Designing a minibinder against a CoA-binding domain-containing protein

The target is a CoA-binding domain-containing protein, possibly just one domain of it, with this sequence: MMKNKKTLLLGATTKTDRYAFRAINALTQKGHTVIAIGQNAGEVAGVKIHTKAIPVKNIDTVTLYLNPTRQRDYYNYIIEAQPKRVIFNPGTENPELYQLLELNNIEAEVACTLVLLATNQY

The starting binder is a helical miniprotein of 80 residues: MKNLSKEEREKVAEFRKKEFLKFLKKDIRLYKKSDFSPEEKKDFKKLLKEIISDHKKWYGEFADPSFKEFLLSLLKEALN

Folding the sequences together gives this model.
């Protein structure tokens, strides 16, 4: 049984062909609690998509499905959540945010969330 | 990343290629060292191949078809 790693997923969508959609499903199937934030309200695998940065607590992992430009609106939110790590999925790599994470002792991990889940490395 | 100069676009593209290559090399090492079952290794290989094949979906205007083909070849050689 995989330990529950409470996950804040930024860039959520209900579009079934998107990796974020697949990630919410895979995280939920592996027993992780997911808080999802995206541009459009909806629901994926029982997880509500919030359109605003809601208060969060005890976040283990932040996983990004936002390009670097859109990440800028979330810098303070991510730092305040104090996760153990932030995962930069392909296309989300952001040197500016890497630096902020380092300054706040938060691990930056360049990886694909789906690969980590599939290999029990999440 | 909208309205980037040509020089800035080239730097972004090069940075992203380096980061993706680091990701792939890490996953290849994991594949080789893992205690995964034959079925799990097959699924892992399939997932890596899919992610590389979707290079354009990840990177859009920064996608490089030659780099994608290089990555597919690297994966094939490393896992065969």
């Amino acid at each position: 049984m995989m330990k529950n790693k409470k996950t804040l997923l930024l860039g959520a969508t209900t579009k079934t062909d998107r990796y974020a959609f697949r990630a919410i499903n895979a995280l939920t199937q592996k027993g992780h609690t997911v808080i999802a934030i995206g541009q459009n309200a909806g629901e994926v695998a029982g997880v509500k998509i919030h359109t605003k940065a809601i208060p969060v607590k005890n976040i283990d992992t932040v996983t990004l499905y936002l390009n670097p430009t859109r990440q800028r609106d979330y810098y303070n939110y991510i730092i305040e959540a104090q996760p153990k790590r932030v995962i930069f999925n392909p296309g989300t790599e952001n040197p500016e945010l890497y630096q902020l994470l380092e300054l706040n002792n938060i691990e930056a991990e360049v990886a694909c969330t789906l690969v980590l889940l599939a290999t029990n490395q999440y | 990343m909208k309205n980037l100069s040509k020089e800035e676009r080239e730097k972004v593209a090069e940075f992203r290629k380096k980061e993706f290559l680091k990701f792939l090399k890490k996953d290849i090492r994991l594949y080789k060292k893992s205690d995964f079952s034959p079925e799990e290794k097959k699924d892992f290989k399939k997932l890596l191949k899919e992610i590389i094949s979707d290079h354009k979906k990840w990177y859009g205007e920064f996608a490089d078809p030659s780099f994608k083909e290089f990555l597919l070849s690297l994966l094939k050689e490393a896992l065969n």

The target's site combines a loop (P90, G91, E93), a stretch running from strand to helix (E109 to T119), and the helical residues Y19 and R22. All structures here are computed, and every statement about binding comes from a prediction for the interface, not a measurement. Each mutant is made from, and compared with, the current lead, meaning the best design so far.

1. Problem: What does E50W do in the binder's second helix? Solution: Predicted affinity decreases. Glutamate forms a salt bridge with target R22, whereas tryptophan rests against target Y19 and R22 and makes a backbone hydrogen bond to Y19. The added surface probably fails to repay the lost charge pairing.

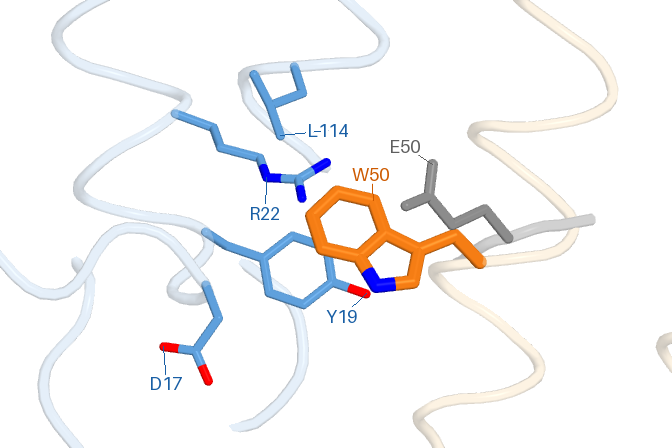
E50W, with the old side chain in gray, the new one in orange, and target D17, Y19, R22 and L114 in blue. Here and below, any dashes link polar atoms that lie close in one sampled model; the discussion ignores those that don't recur across predictions.

2. Problem: How does the charge reversal K57E fare in the same helix? Solution: Predicted affinity is essentially unchanged. Lysine only grazes target D17, and glutamate only grazes target R18, so the position seems too peripheral for its charge to matter.

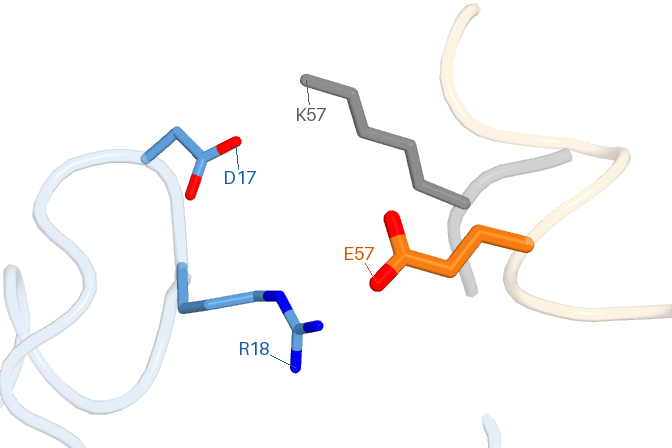
K57E beside target D17 and R18.

3. Problem: What follows from E19V in the first helix? Solution: There is no clear predicted gain or loss. Valine lies against target E93 and V110 just as glutamate does, suggesting that this contact needs no charge. The starting design remains the current lead.

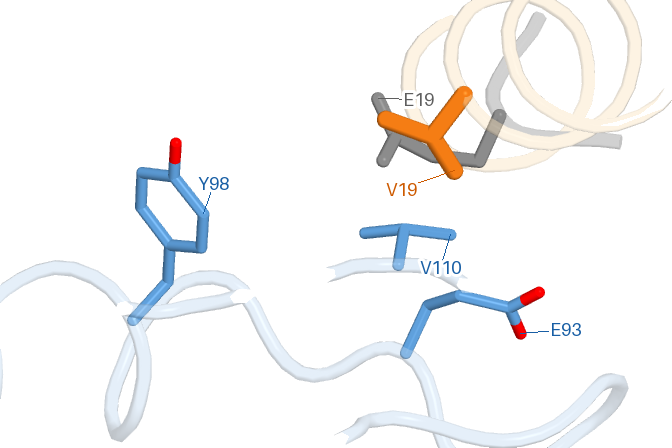
E19V with target E93, Y98 and V110.

4. Problem: What is the effect of H55M in the second helix? Solution: Predicted affinity increases, and this mutant becomes the current lead. Neither side chain has a lasting contact with the target. Elsewhere, binder F23, D27 and F36 pick up target P90, V115 and A118 respectively, while binder F15, E19 and F20 lose contacts. Methionine may alter how the binder's helices settle, but the contacts give no direct explanation.

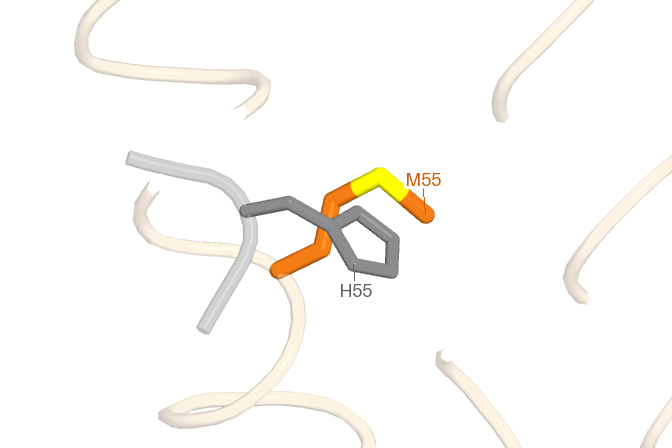
H55M, with no target residue near enough to show.

5. Problem: What happens with F23I in the first helix? Solution: Predicted affinity holds steady, and the substitution is not kept. Isoleucine retains target P90 and A111 and exchanges C112 for V110. This nonpolar patch apparently does not require an aromatic ring.

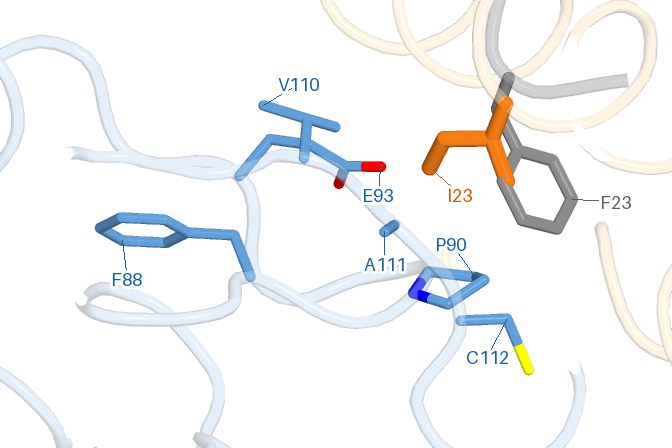
F23I among target F88, P90, E93, V110, A111 and C112.

6. Problem: How does D27M, a turn further along, compare? Solution: The result is a predicted loss. Aspartate touches target V115, and methionine reaches A111 as well. Extra nonpolar contact might look helpful, but the longer side chain may fit this space poorly.

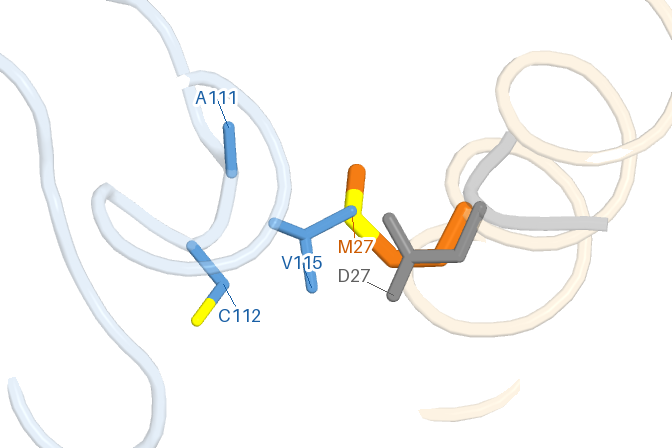
D27M near target A111, C112 and V115.

7. Problem: What does L47I do in the second helix? Solution: Predicted affinity decreases sharply. Both isomers meet target L114 and V115, but binder Y59 loses its packing against target G91 and its hydrogen bond to E93, among other shifts. Isoleucine branches closer to the backbone, which may disturb how the helix sits on the target.

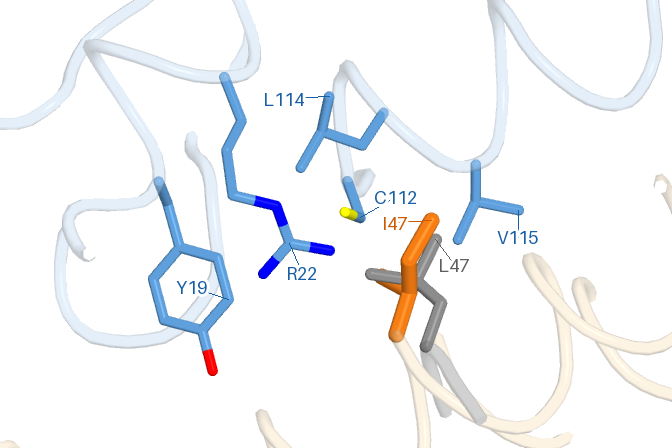
L47I with target Y19, R22, C112, L114 and V115.

8. Problem: What comes of D54V in the second helix? Solution: A large predicted loss follows. Aspartate lies against target Y19 and hydrogen-bonds to it, a bond that valine's side chain cannot make. The mutant cannot be placed reliably on the target, so blaming that missing bond is an inference.

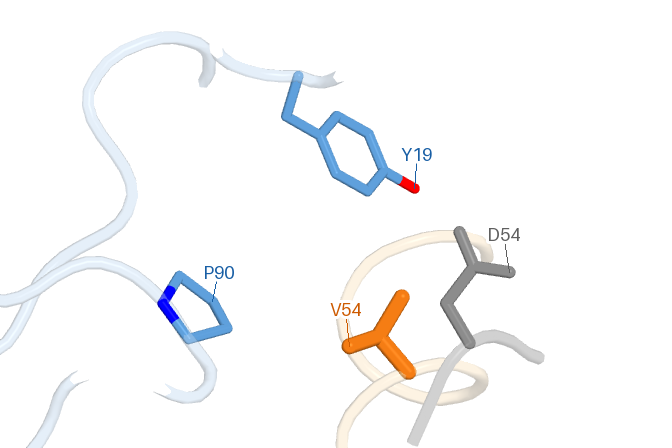
D54V beside target Y19 and P90.

9. Problem: How does Y59N fare in the loop after the second helix? Solution: Predicted affinity decreases greatly. Tyrosine covers target G91 and E93, hydrogen-bonding to the G91 backbone and to E93. Asparagine is probably too short to do the same, although the modelled arrangement is too uncertain to reveal its contacts.

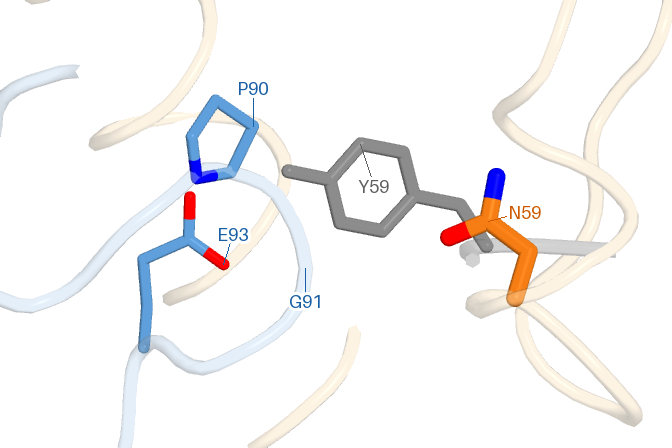
Y59N with target P90, G91 and E93.

10. Problem: What is the effect of D27F in the first helix? Solution: It brings a large predicted loss. Phenylalanine adds target A111 and L116 to the existing V115 contact, while binder F23 loses target P90. Together with D27M, this suggests that increasing bulk here disrupts the neighboring fit.

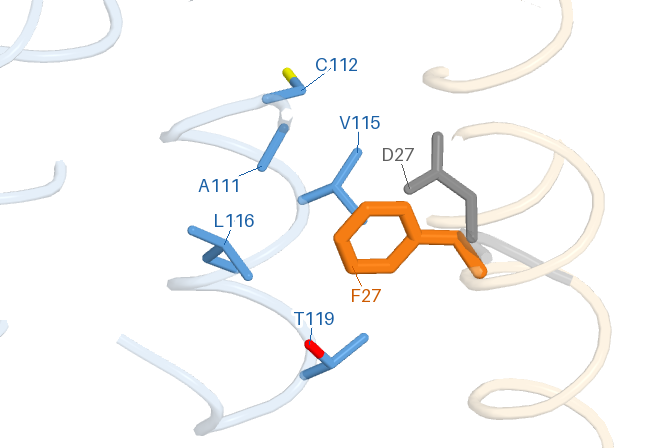
D27F among target A111, C112, V115, L116 and T119.

11. Problem: What happens with F36Y, in the loop between the first two helices? Solution: Predicted affinity decreases. Phenylalanine rests on target A118 and T119, whereas tyrosine gives up A118 and hydrogen-bonds to the T119 backbone. The salt bridge from binder K26 to target E109 also disappears. Accommodating the hydroxyl may cost more than its bond returns.

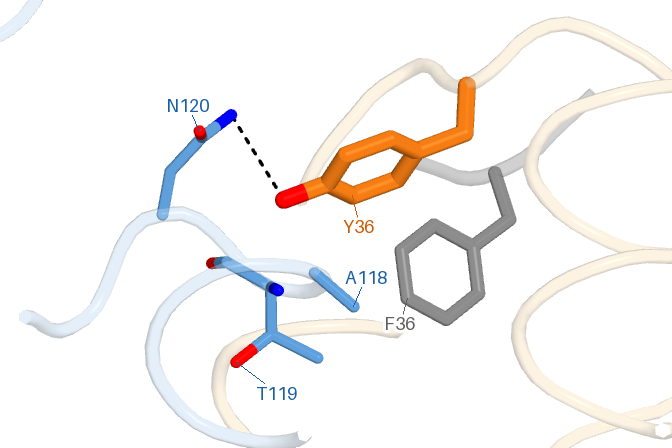
F36Y near target A118, T119 and N120.

12. Problem: What does I51H do in the second helix? Solution: This mutant shows a predicted loss. In the current lead, isoleucine touches target Y19, P90 and C112. Histidine loses P90, and binder F23 shifts away from target C112. A polar ring probably suits this largely nonpolar spot less well.

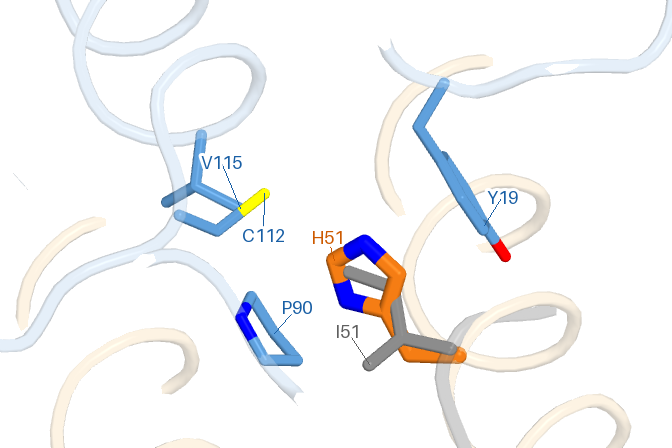
I51H with target Y19, P90, C112 and V115.

13. Problem: How does F23M fare in the first helix? Solution: Predicted affinity increases, so F23M joins H55M in the current lead. Methionine keeps target P90 and A111 and trades C112 for V110. Isoleucine reaches the same partners without benefit, so the contacts alone do not explain the result. Methionine's flexible, unbranched chain may follow the surface more closely.

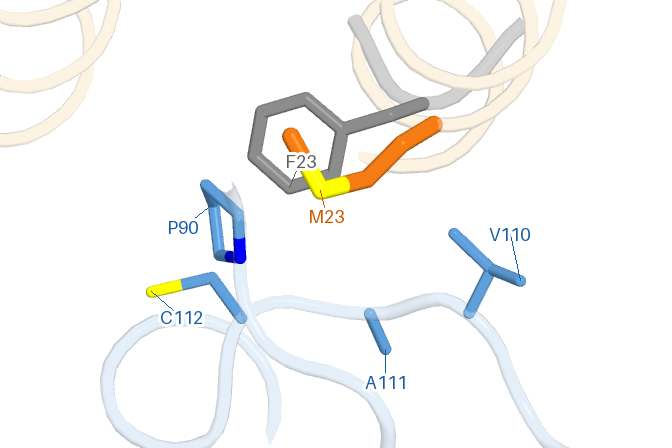
F23M beside target P90, V110, A111 and C112.

14. Problem: What follows from S34A in the loop after the first helix? Solution: There is a predicted gain, and the substitution is carried forward. Serine just brushes target T119, and alanine has no persistent target contact. Farther away, binder R16 gains a salt bridge with target E93 and hydrogen bonds to the G91 and E93 backbones, while binder F36 loses target T119. The benefit seems indirect, perhaps arising from a change in loop shape.

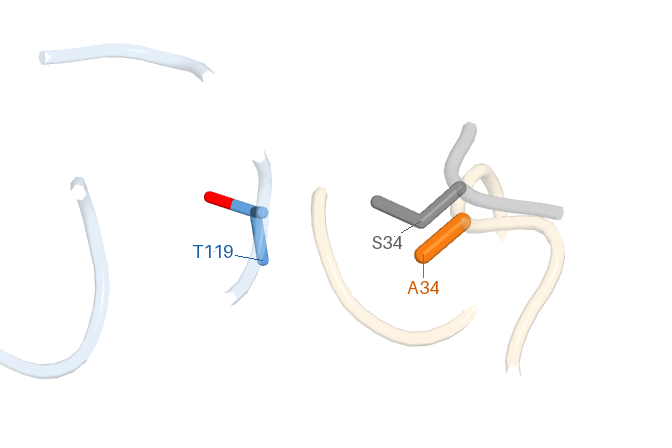
S34A near target T119.

15. Problem: What comes of L30K in the first helix? Solution: Predicted affinity decreases steeply. Lysine still meets target T119 and Q121, as leucine does, but binder K26 loses its salt bridge with target E109. A charge may be poorly tolerated where leucine offers nonpolar packing, and it may also repel binder K26.

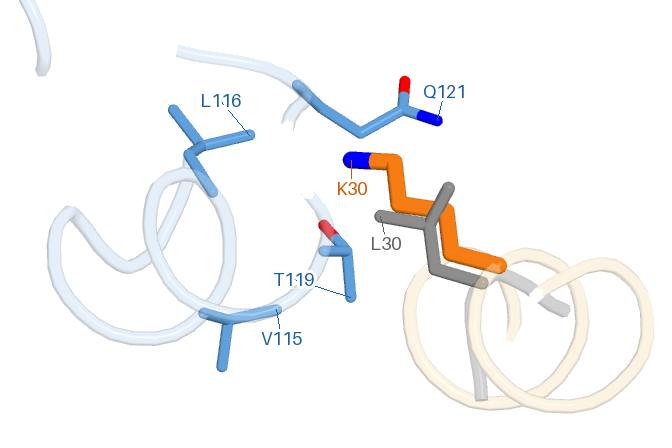
L30K with target V115, L116, T119 and Q121.

16. Problem: What does E69N do in the third helix? Solution: It leaves predicted affinity about level and is not retained. Neither residue engages the target consistently, and no contacts change elsewhere, as fits a position outside the interface.

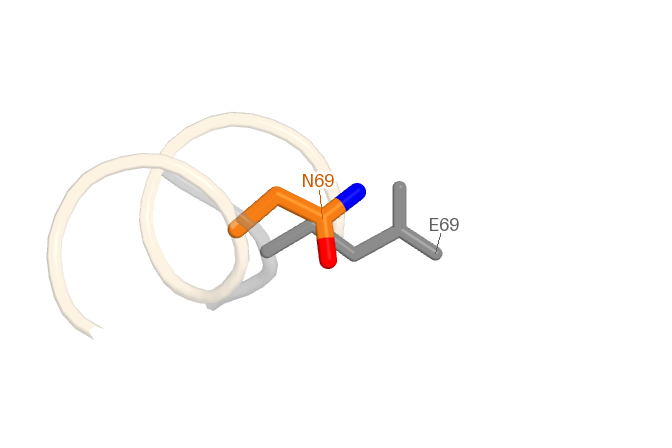
E69N, with no target residue within drawing range.

17. Problem: How does D27S compare in the first helix? Solution: Predicted affinity stays about the same, so the current lead keeps aspartate. Both residues touch target V115. Binder R16 loses its polar bonds to target G91 and E93, perhaps offset as binder F15 and E19 meet target E93 and binder E19 hydrogen-bonds to target Y98. Small size seems to matter more than charge here.

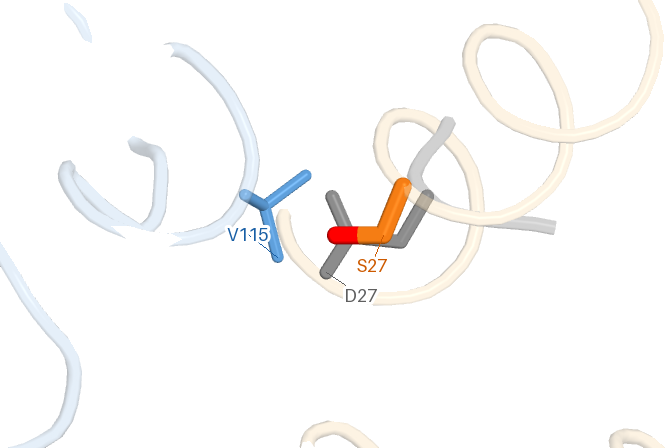
D27S beside target V115.

18. Problem: What is the effect of L47E in the second helix? Solution: The predicted loss is large. Glutamate gains a salt bridge with target R22 and keeps L114, but gives up V115. Binder I51 also loses target Y19, and binder Y59 its hydrogen bond to target G91. Taken with L47I, this suggests that both leucine's shape and its nonpolar character matter.

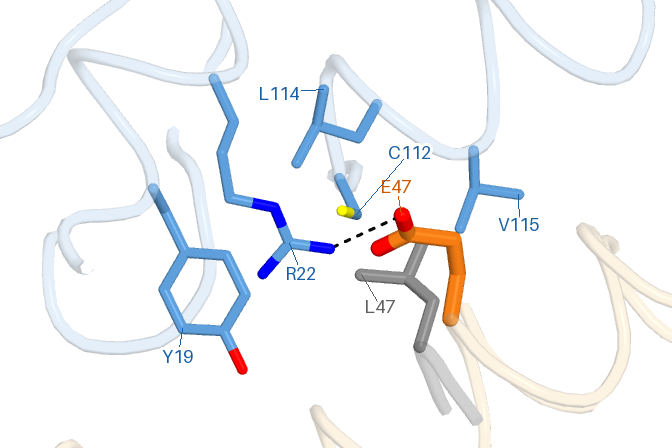
L47E among target Y19, R22, C112, L114 and V115.

19. Problem: What happens with K2E near the binder's N-terminus? Solution: Predicted affinity decreases. Lysine skims target R72, and glutamate forms no stable contact despite its complementary charge. Binder R16 loses its hydrogen bonds to target G91 and E93 and its salt bridge with E93. That may account for the loss, though the link to position 2 is unclear.

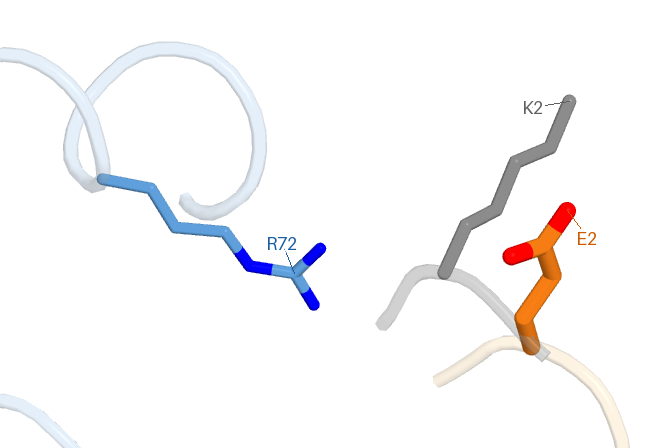
K2E near target R72.

The best design overall carries F23M/S34A/H55M and shows a large predicted gain in affinity over the start, with a confidently modelled interface. Its sequence is: MKNLSKEEREKVAEFRKKEFLKMLKKDIRLYKKADFSPEEKKDFKKLLKEIISDMKKWYGEFADPSFKEFLLSLLKEALN

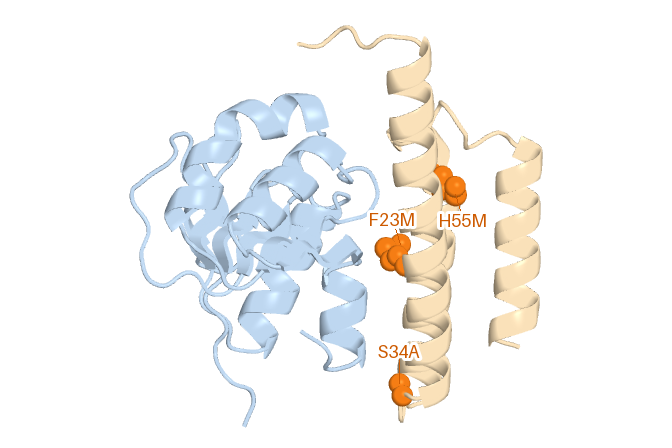
The final complex, with the target in pale blue, the binder in pale orange, and the F23M/S34A/H55M side chains as orange spheres.

Against this target, the predictions favor well-fitted nonpolar side chains at the center of the interface. Binder M23 supplies a flexible chain over target P90 and V110 to C112, binder L47 fits target L114 and V115, and binder I51 spans target Y19, P90 and C112. Binder L30 and F36 extend this surface toward target A118, T119 and Q121. Binder F44 and W58 add aromatic packing, though neither is tested by substitution.

Around that center, the predictions favor specific polar partners: binder E50 for target R22, binder D54 for target Y19, and binder Y59 for target G91 and E93. Salt bridges from binder R16 and K26 to target E93 and E109 may help too, on indirect evidence. Away from direct contact, methionine at binder position 55 and alanine at 34 are preferred.

The predictions disfavor bulk at binder position 27, lysine at 30, isoleucine or glutamate at 47, histidine at 51, an added hydroxyl at 36 and glutamate at 2. They also caution against trading an established fit for a new contact, since even an added hydrogen bond or salt bridge can accompany lower predicted affinity.